Side-chain swaps in a minibinder against a RidA family protein

The target was a RidA family protein with this sequence: MATRDAVFPAGRQALYERNRYSPALRAEGLLFVSGQVGSRDDGSPEPDLDAQIALAFSNLDAVLAAAGCTRDDVIDVTWFMVDPDTIFDVVFKQWATHWGPPPYPTVTAVGVTWLYGFQFEIKVIAKLPEQAAA

The starting minibinder had this sequence: SNATDLSDDEEADERALIDAYFLSQFNATFAAYKQSIKEGDLKAARRKYSAEERVLKKYEKLGGTALVPMAEEQLKIMKELFKAAQ

Modelled complex:
């Protein structure tokens, strides 16, 4: 097996290769997903806060879908927030739209000083779809 | 409407968030499916078809209605694409 088994969202392979990182890697039945931000197609931050957070989730969905996963497969989550006192309630409201029935994924939420011009980043680990035995 | 419309406003807000949440997943899965078909990876396409079905079932379980026709059309197109690729 390749040491790094990469998964690319549809139409984005050249972007990730140019920037020298993988959107996700498969390993040990898990999908390790790079932090997703509310970037538009040209890489710039969506300027409206609510829309930027929604776009971060949409960009996450594109990576999950490329691996055949959905948000229900997510087991571990980290939120990175610039100025969390300002944005936490907006992030939580969109988070609470539902990640499936209990039990919920594990979550860590932290404030940081800088995220490359974005206010929110979400990093996850998901469980890969089960494969039929041989 | 009246003072009890606070419940109606809360339901409308939640519905809008549910619809936005599910729209993102439907479109992401549909795009990933089409890419798998283009690559000739029919096993991956089948898994992504199943993922779309699970997303739709969950959407409906949560009371979602507005996106059902779109998701059903996506599933129909996915079936047509799969048959053409076999």
């Amino acid at each position: 097996m390749a040491t790094r088994d990469a998964v690319f969202p549809a139409g984005r392979q050249a972007l990730y290769e140019r920037n020298r990182y993988s959107p996700a890697l498969r390993a040990e039945g898990l999908l390790f997903v790079s932090g997703q931000v509310g970037s538009r197609d040209d890489g710039s931050p969506e300027p409206d806060l609510d829309a930027q957070i929604a776009l971060a989730f949409s960009n996450l969905d594109a990576v999950l879908a490329a691996a055949g996963c959905t948000r229900d497969d997510v087991i571990d989550v980290t939120w990175f927030m610039v100025d969390p006192d300002t944005i936490f309630d907006v992030v939580f409201k969109q988070w609470a739209t539902h990640w499936g029935p209990p039990p919920y994924p594990t979550v860590t939420a932290v404030g940081v000083t800088w995220l490359y011009g974005f206010q929110f980043e979400i990093k996850v680990i998901a469980k890969l779809p089960e494969q039929a035995a041989a | 409407s009246n003072a009890t419309d606070l419940s109606d406003d809360e339901e409308a807000d939640e519905r809008a968030l549910i619809d936005a949440y599910f729209l993102s997943q439907f479109n992401a899965t549909f795009a990933a499916y089409k890419q798998s078909i283009k690559e000739g990876d029919l096993k991956a396409a089948r898994r992504k078809y199943s993922a779309e079905e699970r997303v739709l079932k969950k959407y409906e379980k949560l009371g979602g209605t507005a996106l059902v026709p779109m998701a059903e059309e996506q599933l129909k197109i996915m079936k047509e694409l799969f048959k053409a690729a076999q």

Every structure and every outcome described here came from computational prediction, and none was measured.

We begin in the binder's first helix with Ile18Met, where the isoleucine only grazed the target's Thr97. The swap seemed to enhance predicted affinity. The methionine had no lasting contact with the target, so the contacts did not explain the gain. This variant became the template, the design on which further swaps were made.

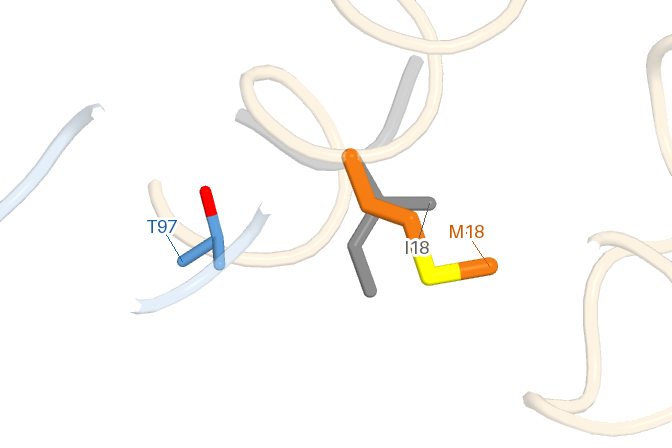
Ile18Met is shown beside target Thr97, with the old side chain in gray, the new one in orange and the target in blue. Throughout, dashed lines are the polar contacts of just the one model drawn; the description keeps to bonds found in a majority of the models.

Arg54Asn, in the second helix, replaced an arginine that formed a salt bridge with target Asp73 and a hydrogen bond to the backbone of target Gly68. When it was introduced into the template, predicted binding declined sharply. The binder could no longer be placed reliably, perhaps because the short, neutral asparagine lacked arginine's reach and charge. Arg54 stayed.

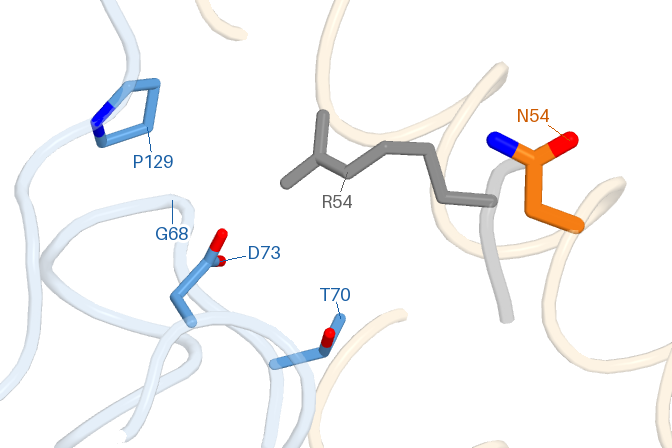
Arg54Asn is shown with target Gly68, Thr70, Asp73 and Pro129.

Back in the first helix, Tyr21Glu changed a ring that lay against the target's Arg71 and His98. Predicted affinity after this swap was greatly reduced, and the tyrosine was retained. With no dependable bound structure, the cause was uncertain, but a carboxylate may have been costly to shield from water at this spot.

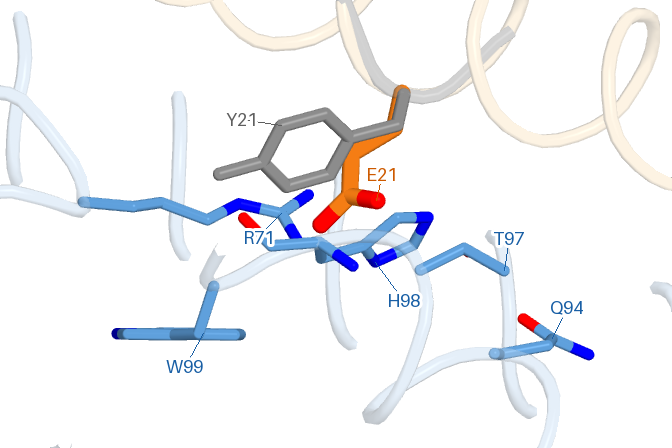
Tyr21Glu is laid onto the earlier design's pose, near target Arg71, His98 and Trp99.

Arg54Met returned to the binder arginine that reached target Gly68 and Asp73. In this variant, the modelled association was far weaker than in the template, which kept Arg54. No convincing binding arrangement emerged. Methionine is long and flexible but uncharged, so this result and the asparagine result together suggested a need for arginine's charged, hydrogen-bonding tip.

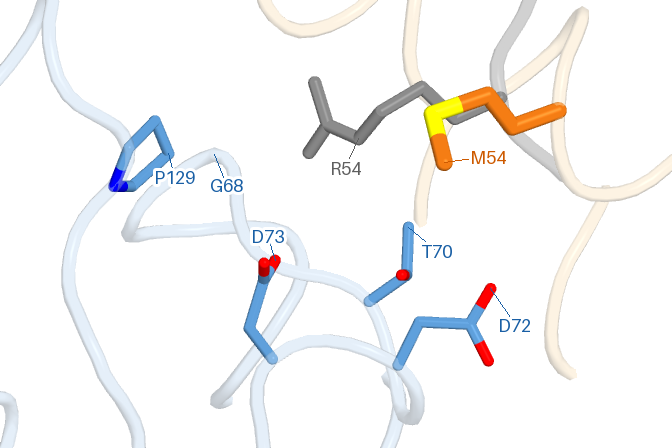
Arg54Met is shown among target Gly68, Thr70, Asp72, Asp73 and Pro129.

One position along, Val55Asn replaced a valine that rested on Thr70 in a target loop. The swap appeared to diminish predicted affinity severely and was dropped. The binder's position became uncertain. Valine's branched, nonpolar side chain probably fitted against the threonine in a way that a polar amide, needing hydrogen-bond partners, could not.

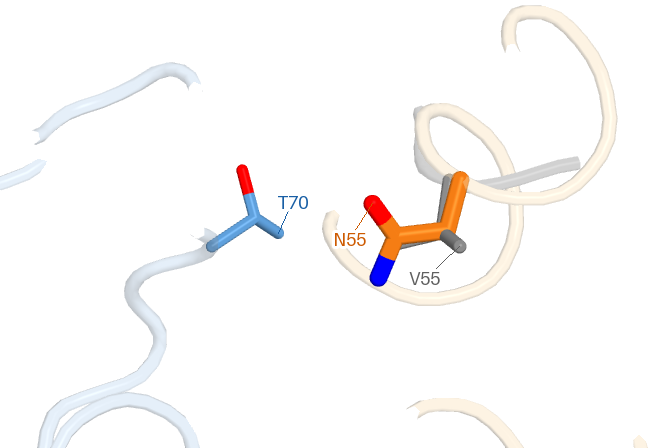
Val55Asn is superimposed on the earlier design's pose beside target Thr70.

Ser24His, in the first helix, changed a serine that hydrogen-bonded to Ser58 and Asp61 on a target helix. Once histidine was introduced, computed binding fell steeply, so the serine remained. There was no trustworthy complex to inspect, although a bulky ring would plausibly crowd a place where a small hydroxyl had fitted.

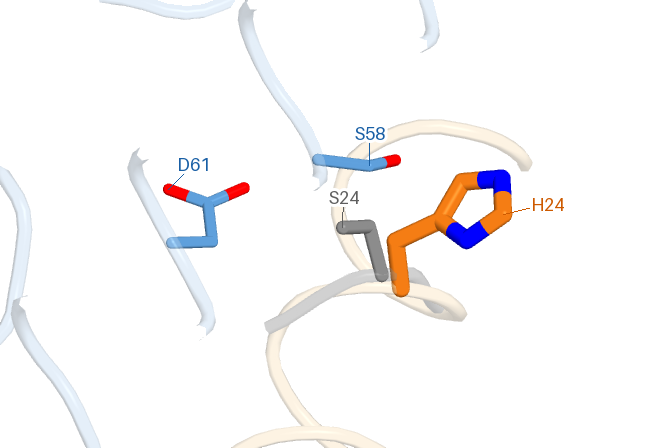
Ser24His is shown with target Ser58 and Asp61.

Asp13Glu lengthened an acidic side chain in the first helix that, in the template, only just reached the target's Lys93. Predicted affinity afterward was greatly improved, and this variant became the template. Glu13 formed a salt bridge with Lys93, probably because the extra methylene brought the charges comfortably together. Elsewhere, binder Tyr21 gained packing against target Trp99, while binder Arg54 lost its salt bridge to target Asp73. That bridge alone was therefore unlikely to explain the arginine's importance.

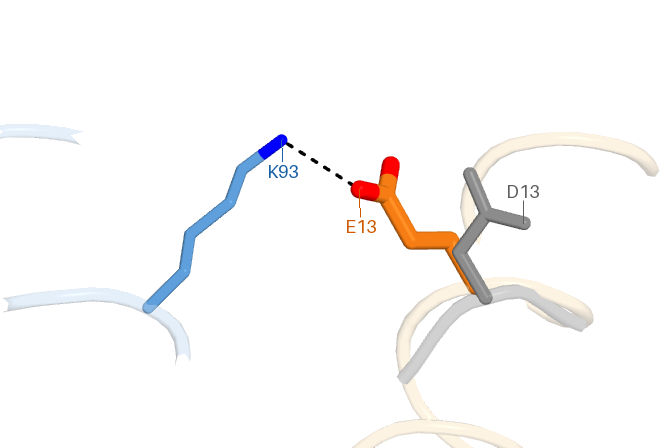
Asp13Glu is shown next to target Lys93.

Gln25Trp replaced a first-helix glutamine that lay along target Arg71 and hydrogen-bonded to its backbone. This variant was predicted to hold the target far more weakly than the template did, and it was set aside. It had no well-defined placement. The large indole may have been hard to accommodate, and it was unlikely to reproduce the amide's polar interactions.

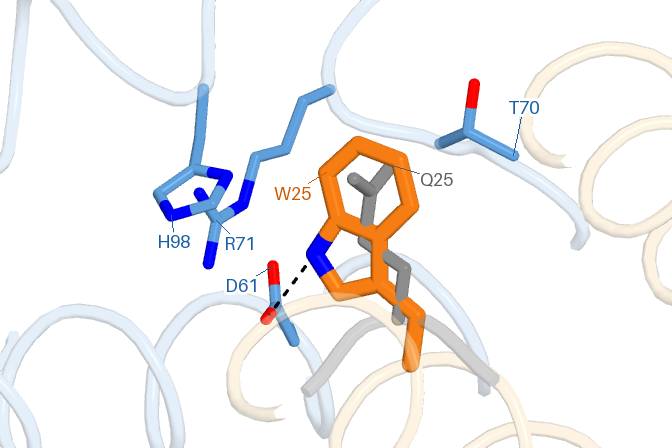
Gln25Trp is shown with target Asp61, Thr70, Arg71 and His98.

Glu14Ala trimmed a first-helix glutamate that merely brushed the target's Trp99. The swap seemed to lower predicted affinity substantially and was not kept. Alanine made faint contact with target Thr97, binder Tyr21 picked up target Phe57, and binder Gln25 lost its hydrogen bond to the target's Arg71 backbone. These shifts hinted that the helix had settled differently, but they did not fully explain so large a loss.

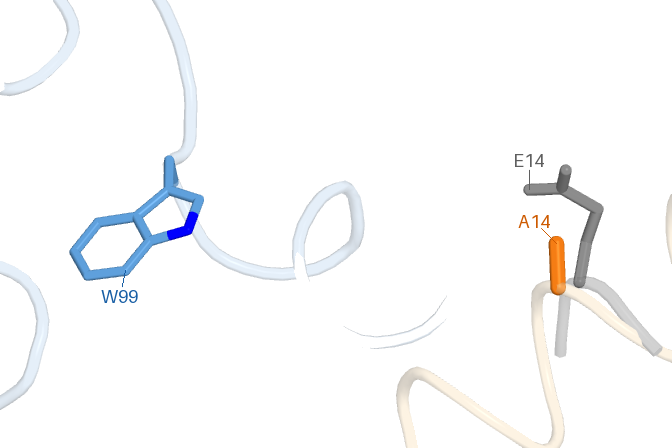
Glu14Ala is shown beside target Trp99.

Glu14Arg reversed the charge of that same glutamate at the edge of target Trp99. With arginine placed in the template, expected binding dropped heavily, and Glu14 stayed. No reliable complex was obtained. Since both removing and reversing the charge were costly, the acid may have contributed through longer-range electrostatics or by stabilizing the binder itself.

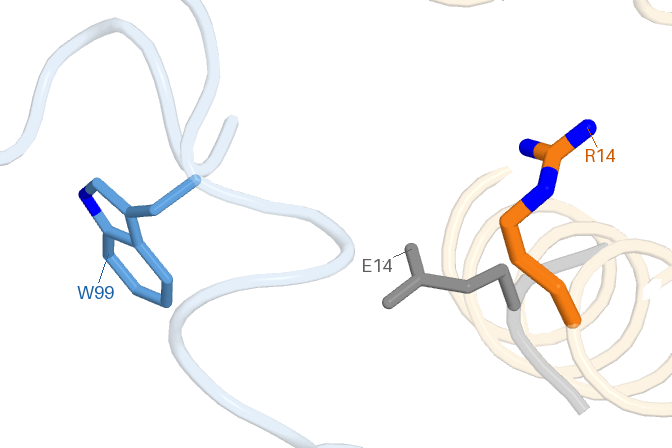
Glu14Arg is shown beside target Trp99.

Tyr21Gly removed the binder ring that by then sat against target Arg71, Ala96 and Trp99. Computed affinity after this swap was improved, and Gly21 entered the template. Glycine only skimmed target Arg71 and His98. However, binder Arg54 regained its salt bridge to target Asp73, and binder Lys58 hydrogen-bonded to the backbone of target Gly100. Binder Ser24 traded its hydrogen bond with target Ser58 for packing, and binder Gln25 lost its hydrogen bond to the target's Arg71 backbone. Removing bulk may have let the helices seat better, without the charge that glutamate had brought.

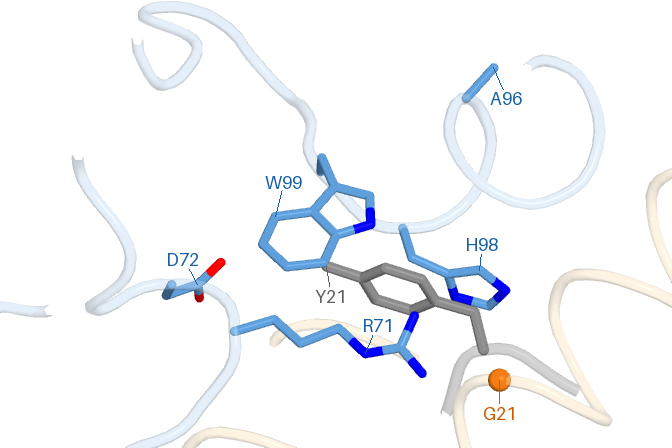
Tyr21Gly is shown with target Arg71, Asp72, Ala96, His98 and Trp99.

Gly21Gln put a side chain back where the glycine lightly met target Arg71 and His98. The modelled interaction in this variant was weaker than in the template, so glycine was retained. Glutamine hydrogen-bonded to Arg71 and leaned on His98, yet those contacts apparently did not repay the cost of fitting a larger, polar group into the interface.

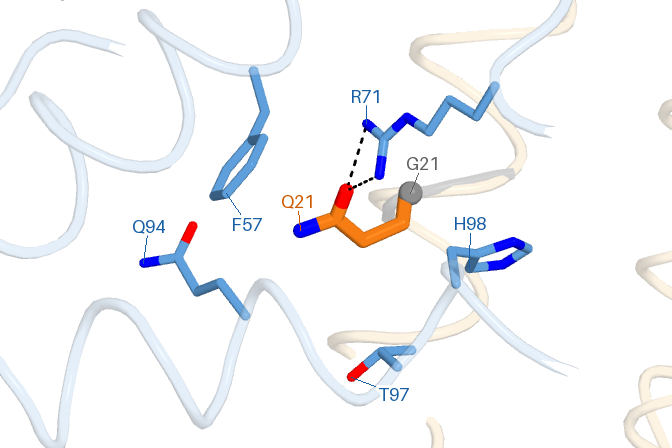
Gly21Gln is shown among target Phe57, Arg71, Gln94, Thr97 and His98.

Gln25Leu exchanged the binder glutamine, still resting on target Arg71, for a nonpolar residue of similar size. It appeared to cut predicted affinity sharply and was discarded. Leucine pressed against target Asp61 and Arg71, while binder Arg54 lost its bridge to target Asp73. Taken with the tryptophan variant, this suggested that the charged patch preferred a polar neighbor to a hydrophobic cover.

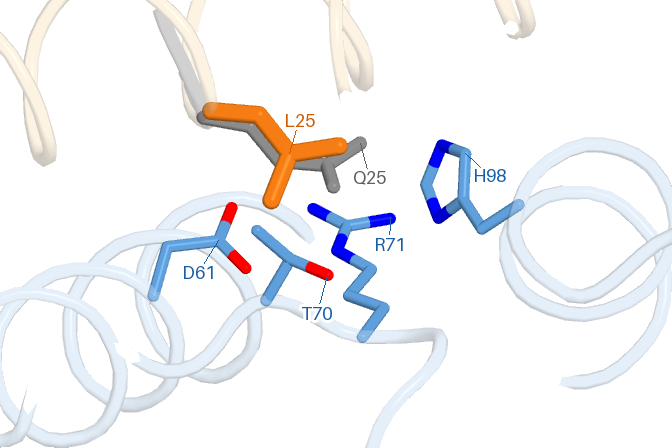
Gln25Leu is shown with target Asp61, Thr70, Arg71 and His98.

Asp5Gly altered a binder loop residue that had no persistent contact with the target. When it was introduced, predicted binding held about steady, and the template was left as it was. Glycine did not engage the target either, although binder Ser24 lost its packing against target Ser58. The loop was probably too remote to matter much.

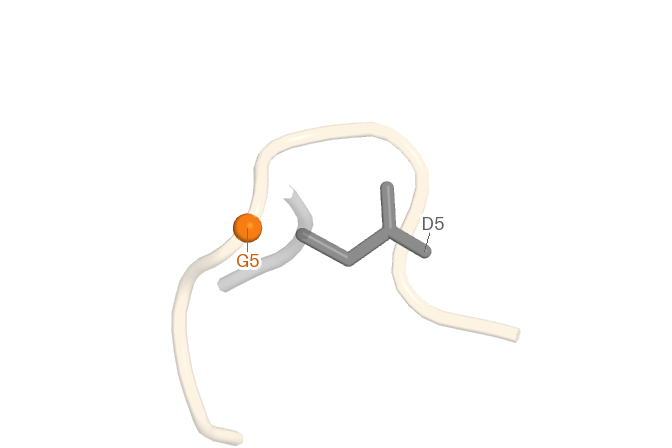
Asp5Gly is shown with no target residue close enough to be drawn.

Thr29Phe enlarged a first-helix residue that had only a glancing contact with target Ala65. Expected affinity afterward was essentially unchanged, and the template kept threonine. The ring spread over target Ala65, Gly68, Cys69 and Thr70, binder Phe22 met target His98, and binder Ser24 recovered its hydrogen bond to target Ser58. Meanwhile, binder Glu13 lost packing against target Lys93, and binder Arg54 lost its bridge to target Asp73. The gains and losses may have cancelled.

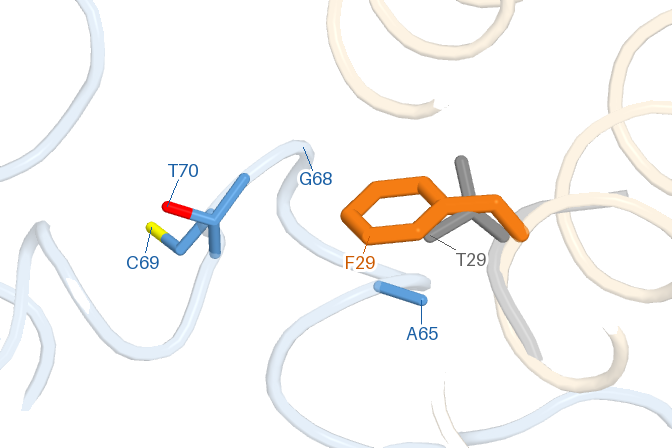
Thr29Phe is shown with target Ala65, Gly68, Cys69 and Thr70.

Ala28Ile replaced the neighboring binder alanine, which nestled against target Asp61. Predicted binding in this variant was much weaker than in the template, so alanine stayed. Isoleucine contacted target Ser58, Asp61 and Ala62, but binder Ser24 lost its packing against Ser58 and its hydrogen bond to Asp61. Binder Glu13 also lost packing against target Lys93. The branched side chain likely wedged the two surfaces apart.

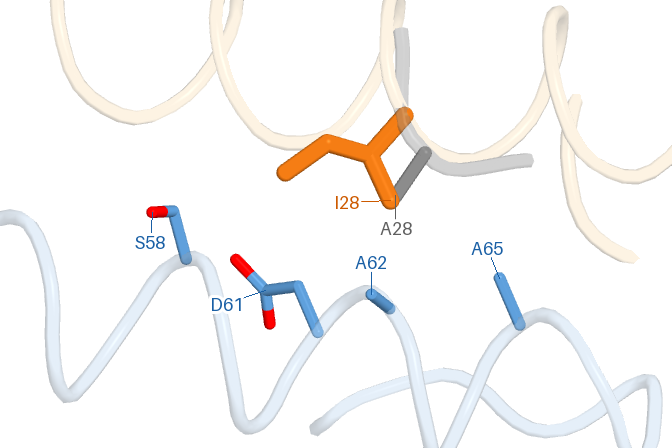
Ala28Ile is shown with target Ser58, Asp61, Ala62 and Ala65.

The best design overall carried Asp13Glu, Ile18Met and Tyr21Gly, and its predicted binding was far better than that of the start. Its sequence was: SNATDLSDDEEAEERALMDAGFLSQFNATFAAYKQSIKEGDLKAARRKYSAEERVLKKYEKLGGTALVPMAEEQLKIMKELFKAAQ

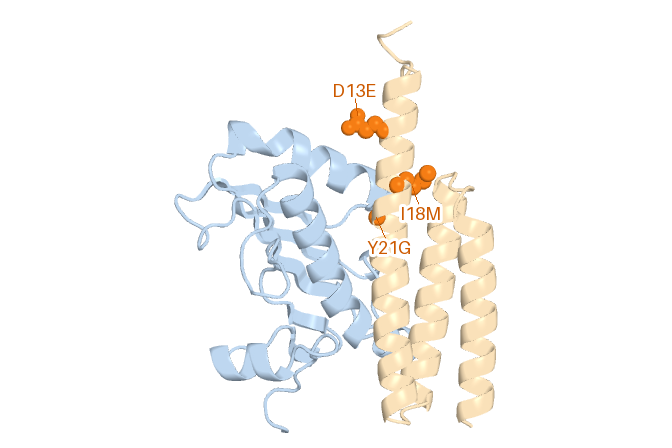
The whole final complex is shown with the target in pale blue, the binder in pale orange and the side chains that differ from the start as orange spheres.

So what did this target want from a binder? Along the first helix, the predictions favored an acid at position 13 long enough to pair with target Lys93. They favored small residues facing target Ser58 and Asp61, namely serine at 24 and alanine at 28, and a polar glutamine at 25 against target Arg71. Glycine fared best of the residues tried at 21, while glutamate at 14 and methionine at 18 were preferred for reasons the contacts left open. On the second helix, the preference was for arginine at 54 near target Asp73 and a nonpolar valine at 55 against target Thr70. Binder Leu17, Ala32, Lys48 and Lys58 also carried the modelled interface, but were never varied.

The predictions argued against bulk at binder positions 24 and 28, hydrophobic replacements at 25, an acid at 21, a polar amide at 55, and loss of the charge at 14 or 54. Overall, they favored well-placed charges and small side chains where the surfaces came close, and extra contacts from a larger residue did not by themselves improve predicted binding.